# An antibody Fv against a bacterial short subunit dehydrogenase

An arginine on one of the target's helices was the most distinctive residue of this site, offering a positive charge beside a glutamate, a short strand and a patch of small residues. The target was a bacterial short subunit dehydrogenase, possibly one domain of it, and the binder was an antibody Fv. All structures were computer models, and every effect on binding was estimated from them rather than measured.

Target sequence: MPTIAIVGAGPRLGLSIAKVFGRNGFSVALVARTQDKLDRLAVELGESGIDAAGFAADIMDRPPLIAAFTGIKERFGTIDVLEFSPAPHNPVPGITMTGPPPPPPSAPGC

Starting Fv: VH: QVQLVQSGAEVKKPGASVKVSCKASGYNVNNLSIHWVRQAPGQGLEWMGRINARNGETKYAPRLQDRVTMTRDTSTSTVYMELSSLRSEDTAVYYCASEFGPGYYWGQGTTVTVSS VL: DVVMTQSPLSLPVTLGQPASISCKSSQSLSDDLAKYARNWFQQRPGQSPRRLIYQASRRVPGVPDRFSGSGSGTDFTLKISRVEAEDVGVYYCLQLVDGQRLFGQGTRLEIK

In silico complex, binder last:
Amino acid sequence: MPTIAIVGAGPRLGLSIAKVFGRNGFSVALVARTQDKLDRLAVELGESGIDAAGFAADIMDRPPLIAAFTGIKERFGTIDVLEFSPAPHNPVPGITMTGPPPPPPSAPGC
Amino acid sequence: QVQLVQSGAEVKKPGASVKVSCKASGYNVNNLSIHWVRQAPGQGLEWMGRINARNGETKYAPRLQDRVTMTRDTSTSTVYMELSSLRSEDTAVYYCASEFGPGYYWGQGTTVTVSS
Amino acid sequence: DVVMTQSPLSLPVTLGQPASISCKSSQSLSDDLAKYARNWFQQRPGQSPRRLIYQASRRVPGVPDRFSGSGSGTDFTLKISRVEAEDVGVYYCLQLVDGQRLFGQGTRLEIK
Repeated sequence: MPTIAIVGAGPRLGLSIAKVFGRNGFSVALVARTQDKLDRLAVELGESGIDAAGFAADIMDRPPLIAAFTGIKERFGTIDVLEFSPAPHNPVPGITMTGPPPPPPSAPGC
Repeated sequence: QVQLVQSGAEVKKPGASVKVSCKASGYNVNNLSIHWVRQAPGQGLEWMGRINARNGETKYAPRLQDRVTMTRDTSTSTVYMELSSLRSEDTAVYYCASEFGPGYYWGQGTTVTVSS
Repeated sequence: DVVMTQSPLSLPVTLGQPASISCKSSQSLSDDLAKYARNWFQQRPGQSPRRLIYQASRRVPGVPDRFSGSGSGTDFTLKISRVEAEDVGVYYCLQLVDGQRLFGQGTRLEIK
């Protein structure tokens, strides 16, 4: 049960996805524009016993986004699930950044 | 929240091996990477390597990779660091450590003394 | 091999005065990647190390706001705006590179 990266993480859907995966043993990487918002989400996840960190990047700019995924791998080792969370701003269709996609998790309530 | 508890002090002769344990407790500890860092008397911190406690994958510092082995036992949430072919300069405090959120959690340290 | 160089190695400071510790990497990182890779640790006498700063400039919860991190290119800096007696100890920079954790050699902060 490895690492999920949630791109476009927000305080409602992104946080809910993070909690479901985190309760099933995943570490959580949160990617969105605003570091302060990501930090607040990561603190809330940590209060629930979930290892989480925020990686602020503009998902429309490829070099910052690539650096964020590199940072996630340095912090957590791997990215096993990549989730794009819908948002009112420019959602990006699935991006394969590194390595093959992991198999789907067998987590209850996913 | 994460707690790391290490095995006790060791006294070894040159050429021997030492194996130090690090037991993790807390929420979701089997998914953590456990790092090993040593500190010789009066010296700085030296990263030795890490093991992913979940899958056993390792990365070792190039300077030590021919003498260090890290293993894990997921049933006890314990990782092990073994250093072989000990020399007097391997005398140090050996720490296990892990990240959780913004924090970095350290074991209490294990003193290994290598003397003839 | 990437080398992390701290300066100064010894830093005597008068109580209440600022302190600055520099770390230089022999390898350049982009500013985008550097912000995720750079950390600062404090080791008080007789204790295990603790993280003060992560992701180049983010304070760990509970770390006083007199501590700050910054930097670009190969250089990054820890600043203490007003040194207090509890700040005595050794400070280490850390950079994450290619799955490795590379420490600087440490800076001993003392009250003079």

Numbering is sequential along each chain. Binder residues are marked heavy or light, and all others belong to the target. Each step was built on, and compared with, the best design so far, the incumbent.

## CDR-H3 and the helix bearing R75

In step 1, heavy G101S lowered predicted affinity. The glycine backbone had hydrogen-bonded to target D51 and R75, whereas serine lost those bonds and rested against A53. Neighbouring heavy F100 left G49 and I50 and gained G46, suggesting that the added side chain displaced the loop in this design.

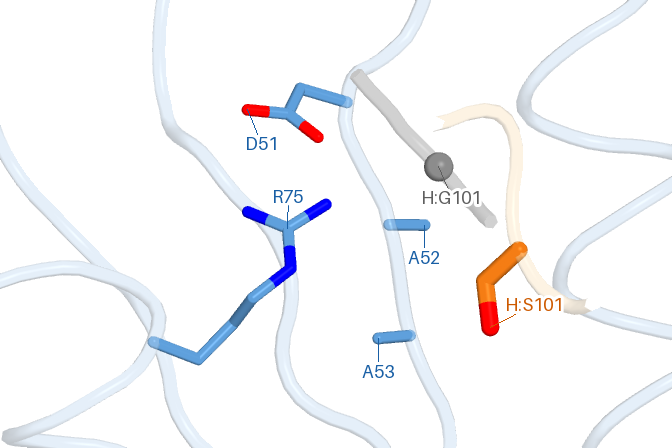
Heavy G101S near target D51, A53 and R75, with the old side chain gray, the new one orange and target residues blue. Only one of the repeated predictions is pictured each time, with dashes for its possible hydrogen bonds; the description keeps to bonds found in a majority of the models.

Step 2, light Y36L, was predicted to be neutral and was not kept. Tyrosine had covered target F55, A67, A68 and G71 and hydrogen-bonded to the A56 backbone. Leucine retained only F55 and A67, so partial hydrophobic coverage apparently sufficed.

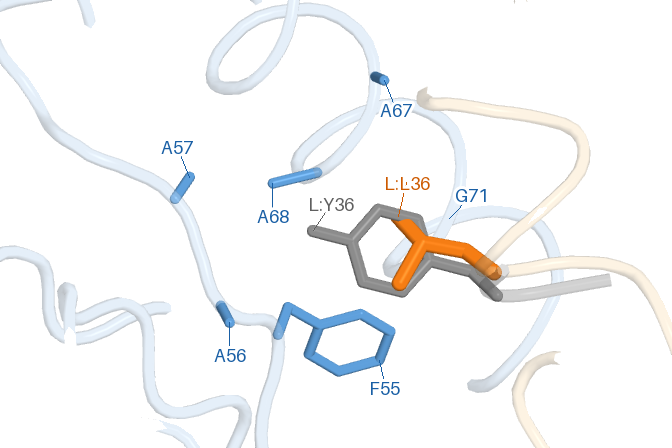
Light Y36L near target F55, A56 and A67.

In step 3, heavy E99I/light Y36L ranked far worse, and the complex could not be modelled reliably. Because the light edit alone had been neutral, the likely cause was replacing heavy E99, whose salt bridge with target R75 isoleucine could not form.

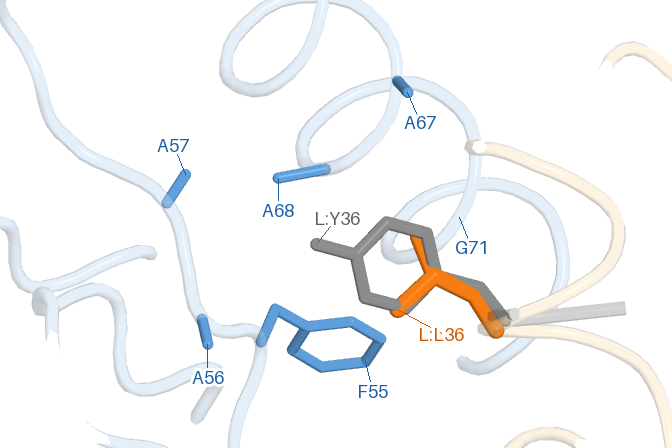
Light Y36L near target F55, A68 and G71.

Light V97L increased predicted affinity in step 4 and entered the incumbent. Both side chains only grazed target E74, so local contacts did not explain the gain. Farther away, heavy N52 engaged target M1, and heavy N31 traded a hydrogen bond to target S27 for contact with G25.

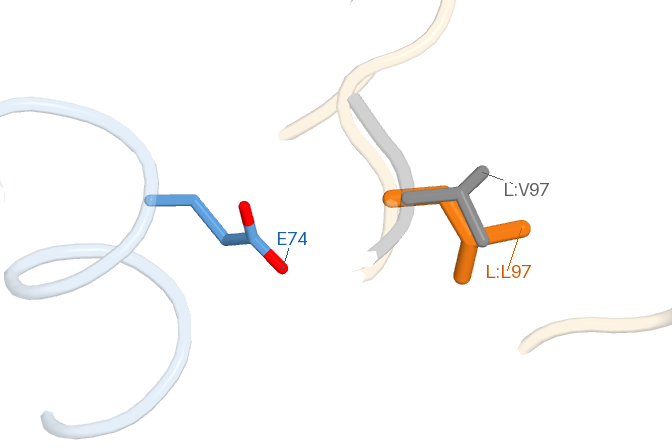
Light V97L beside target E74.

## The rim around G49, D39 and E74

Step 5, heavy Y27T/N28Q, left predicted affinity essentially unchanged and was dropped. Threonine barely reached target G49, where the tyrosine had rested, and glutamine lost the asparagine's hydrogen bond to the G49 backbone. These contacts appeared dispensable.

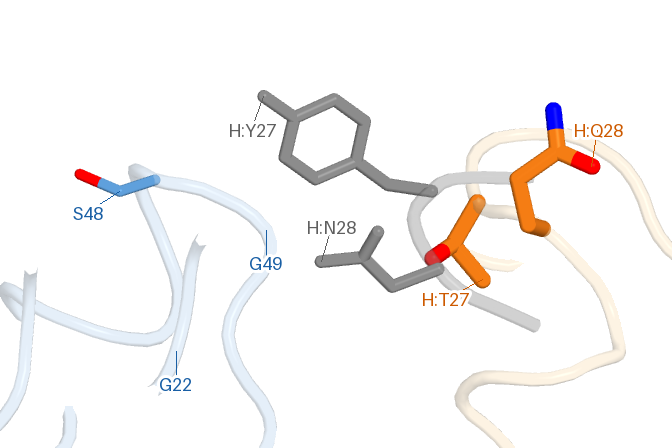
Heavy Y27T/N28Q near target S48 and G49.

With heavy N28G/P102I in step 6, the modelled interaction got stronger, and both edits were carried forward. Glycine gave up the bond to target G49, while isoleucine reached V43 from a position where proline had made no stable contact. Light Y54 also gained a hydrogen bond to D39. The new hydrophobic contact was a plausible cause, although neither edit was tested alone.

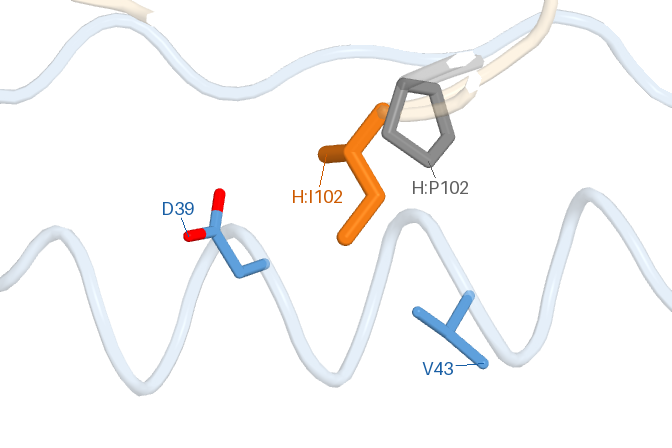
Heavy P102I near target D39 and V43.

In step 7, light L33E/G99Y was predicted to be deleterious. Glutamate lost the leucine's packing against target T70. Tyrosine kept the backbone bond to E74 and reached K73, but light L96 lost contact with E74. A charge may have suited the T70 patch poorly, though either edit could have been responsible.

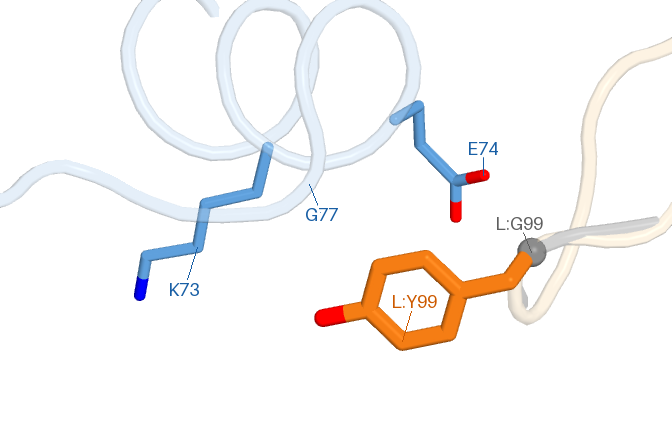
Light G99Y near target K73 and E74.

Predicted affinity decreased with heavy N31Q/light Q55N in step 8. The longer heavy side chain moved its hydrogen bond from the backbone of target G25 to that of D51 and touched M1. The shorter light side chain lost its bond to the G54 backbone, presumably for lack of reach. Their effects were not separated.

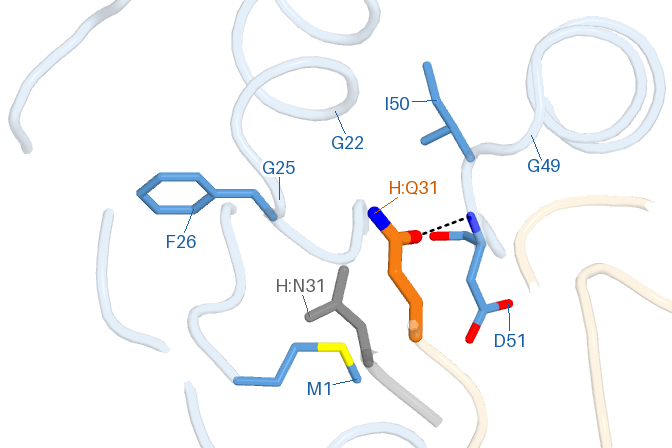
Heavy N31Q near target M1, G25 and D51.

Step 9, heavy G28L/light Y54R, ranked level with the incumbent, which stayed. Leucine found no lasting partner. Arginine replaced the tyrosine's hydrogen bond and packing at target D39 with a salt bridge, and light Q55 gained a bond to Q35. Charge pairing here brought no evident net benefit.

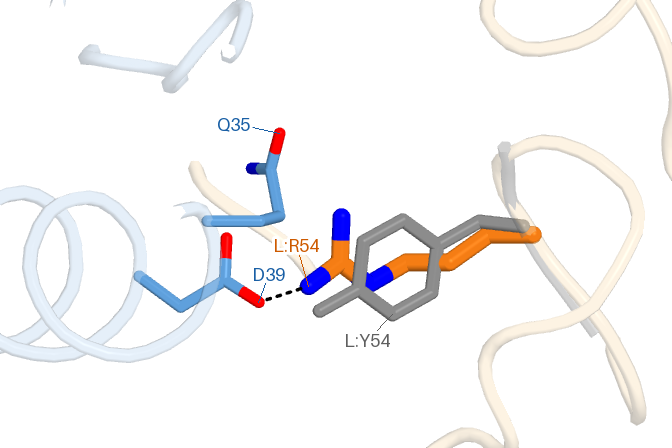
Light Y54R near target Q35 and D39.

## The D51 strand and its flanking helices

Heavy F100M/G101T, in step 10, made the modelled interaction far weaker. Phenylalanine had lain across target G46, G49, I50 and D51, whereas methionine only brushed R75. Threonine contacted A42 and the A52 backbone but lost the glycine's bonds to D51 and R75. Losing a flat ring while adding a branched neighbour probably unseated the loop.

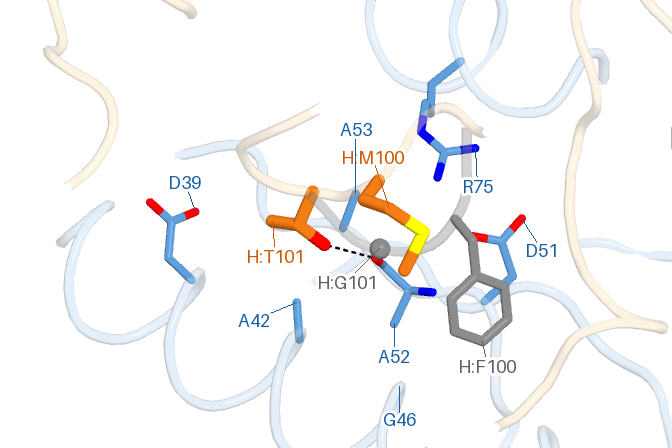
Heavy F100M/G101T near target A42, G46, D51 and R75.

In step 11, predicted affinity was lower for heavy I102V/light G99D. Valine, one carbon shorter than isoleucine, no longer reached target V43. Aspartate preserved the backbone bond to E74 but placed a negative charge near that glutamate. Either change could have accounted for the decrease.

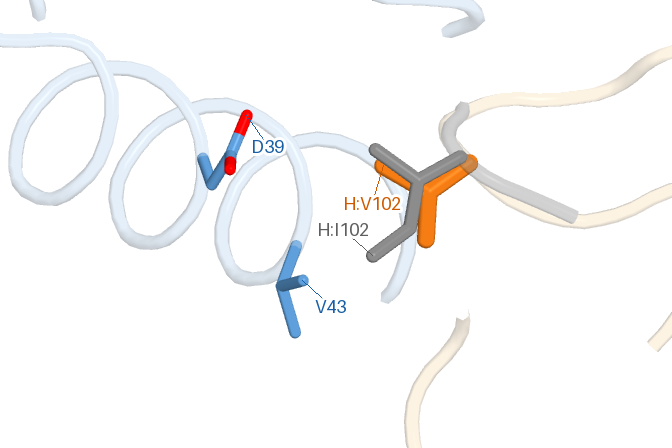
Heavy I102V near target D39 and V43.

Step 12, heavy N31W/light L33M, also ranked worse. Tryptophan lost the asparagine's hydrogen bond to the target G25 backbone and formed no stable replacement, while methionine shifted from T70 to A67. Each edit gave up an existing contact, so the cost could not be assigned to one.

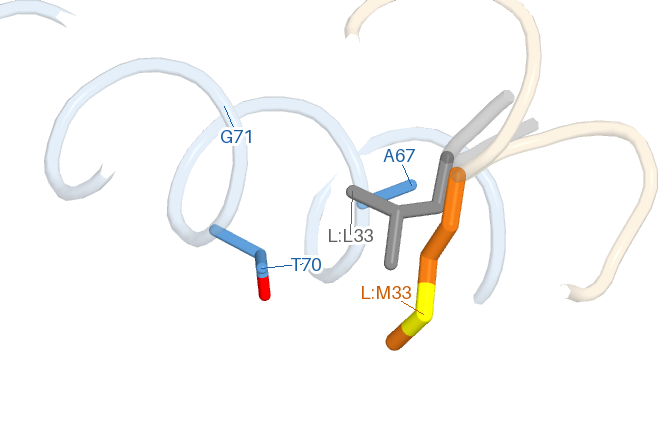
Light L33M near target A67 and T70.

Heavy F100Y/light D32F had no appreciable effect on predicted affinity in step 13 and was not retained. Tyrosine kept most of the ring's packing and hydrogen-bonded to the backbones of target G46 and I50. The light phenylalanine extended contact from P64 to P63. The new polar bonds may only have repaid the cost of removing water from the hydroxyl.

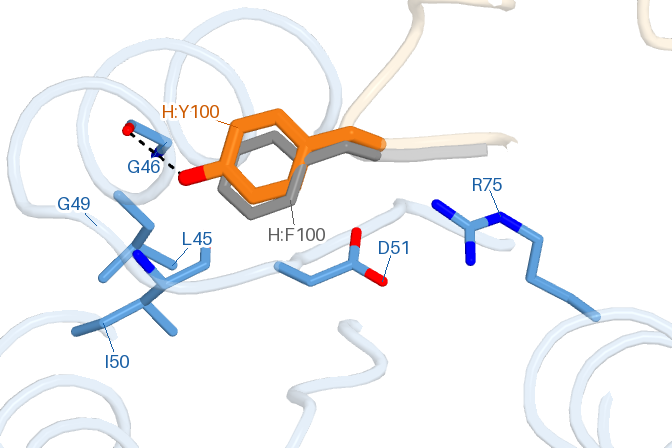
Heavy F100Y near target G46, I50 and D51.

In step 14, heavy G101S/light A37L was predicted to be beneficial, and both edits joined the incumbent. Unlike in step 1, serine preserved the backbone bonds to target D51 and R75, and it added a hydrogen bond to the A42 backbone. Leucine lay against E74, where alanine had made no steady contact. The serine's fit therefore seemed to depend on its surroundings, which now included heavy I102, but its share of the gain was unknown.

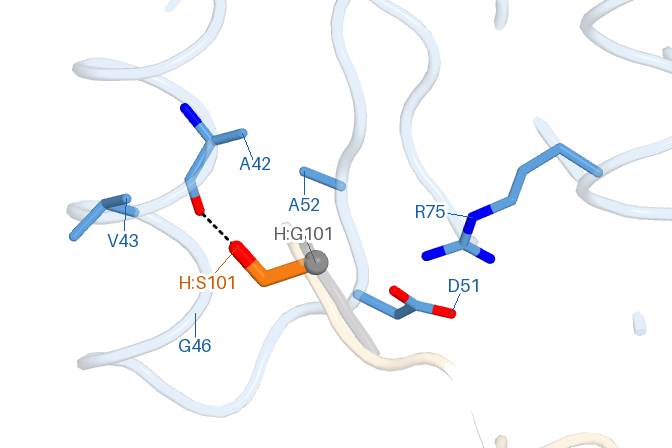
Heavy G101S near target A42, D51 and R75.

## The CDR-L1 and CDR-H1 contacts

Light L33V, in step 15, was neutral in the prediction and was not kept. Valine maintained contact with target T70 and added A67, while light D32 lost P64. A smaller branched hydrophobic residue thus appeared adequate.

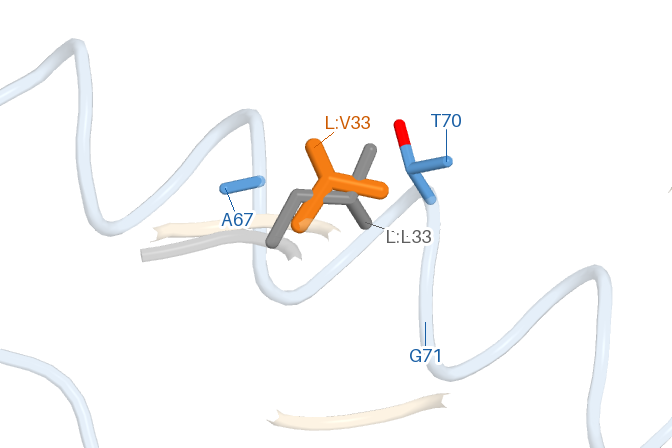
Light L33V near target A67 and T70.

Predicted affinity fell with heavy Y27R/light L37W in step 16. Arginine exchanged packing at target G49 for a bond to the E47 backbone. Tryptophan touched E74 and R75, and light R101 gained a salt bridge with E74. However, light K35, Y36 and D98 lost contacts with A56, G71 and E74, respectively. The bulky indole may have crowded its neighbours, although it was not tested alone.

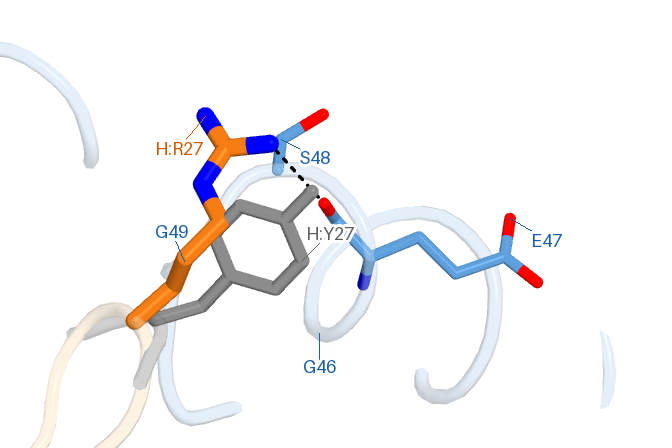
Heavy Y27R near target E47 and G49.

In step 17, heavy N31R ranked about the same, leaving the incumbent in place. Asparagine by then only skimmed target M1 and G25, whereas arginine hydrogen-bonded to the G22 and G49 backbones. Such peripheral bonds may have been worth little against competing water.

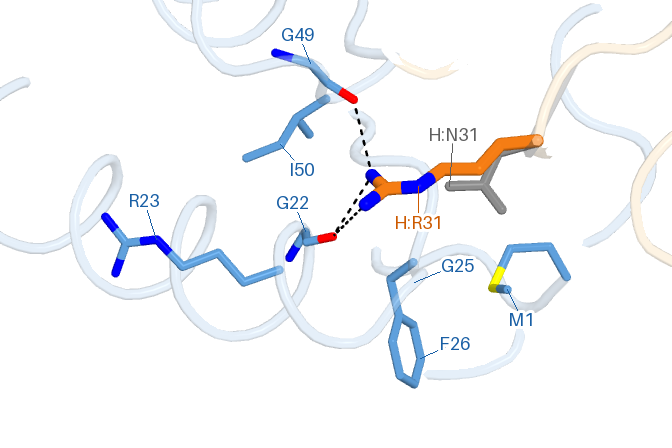
Heavy N31R near target G22, G25 and G49.

Step 18, heavy S101P/light Y36W, caused a large drop in predicted affinity. Proline, which has neither a backbone NH nor a hydroxyl, touched target A42 and A53 but lost the serine's hydrogen bonds. Heavy F100 came away from G49, I50 and D51. Tryptophan kept much of the tyrosine's packing but not its bond to A56. Distortion of CDR-H3 was the likelier explanation, though the edits were not separated.

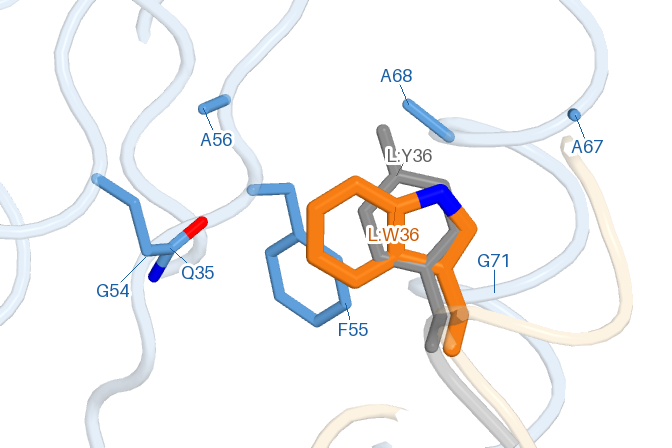
Light Y36W near target F55, A56 and G71.

## Requirements of the site

The best design was the incumbent from step 14. It carried heavy N28G/G101S/P102I and light A37L/V97L, ranked far better than the starting Fv, and had a confidently predicted interface.

Final Fv: VH: QVQLVQSGAEVKKPGASVKVSCKASGYGVNNLSIHWVRQAPGQGLEWMGRINARNGETKYAPRLQDRVTMTRDTSTSTVYMELSSLRSEDTAVYYCASEFSIGYYWGQGTTVTVSS VL: DVVMTQSPLSLPVTLGQPASISCKSSQSLSDDLAKYLRNWFQQRPGQSPRRLIYQASRRVPGVPDRFSGSGSGTDFTLKISRVEAEDVGVYYCLQLLDGQRLFGQGTRLEIK

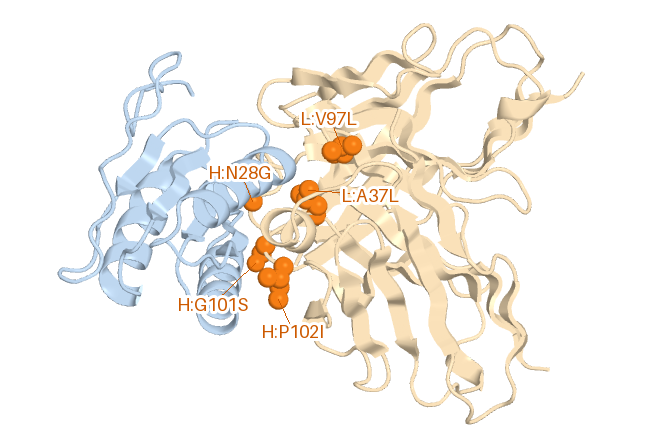
The final complex, with the target pale blue, the binder pale orange and side chains that differ from the start shown as orange spheres.

The predictions favored an interface built on CDR-H3. This meant an acid at heavy 99 for target R75, an aromatic ring at heavy 100 over G46 to D51, and glycine or, in suitable surroundings, serine at heavy 101 to preserve backbone bonds to D51 and R75. At heavy 102 they favored a hydrophobic side chain long enough to reach V43.

On the light chain, the favored pattern was leucine or valine at 33 against target T70, tyrosine or leucine at 36 against F55, and leucine at 37 and 97 near E74. Glutamine at light 55 bonded to the G54 backbone, and light R58 paired with D36 and D39, although the arginine was never varied.

The predictions argued most strongly against designs that removed the R75 salt bridge, lost the ring at heavy 100, or placed threonine or proline at heavy 101. Designs with tryptophan in CDR-H1 or CDR-L1, or with new acids near target T70 and E74, also ranked worse. All of these warnings came from paired edits. Extra polar contacts at the rim did not by themselves raise predicted affinity.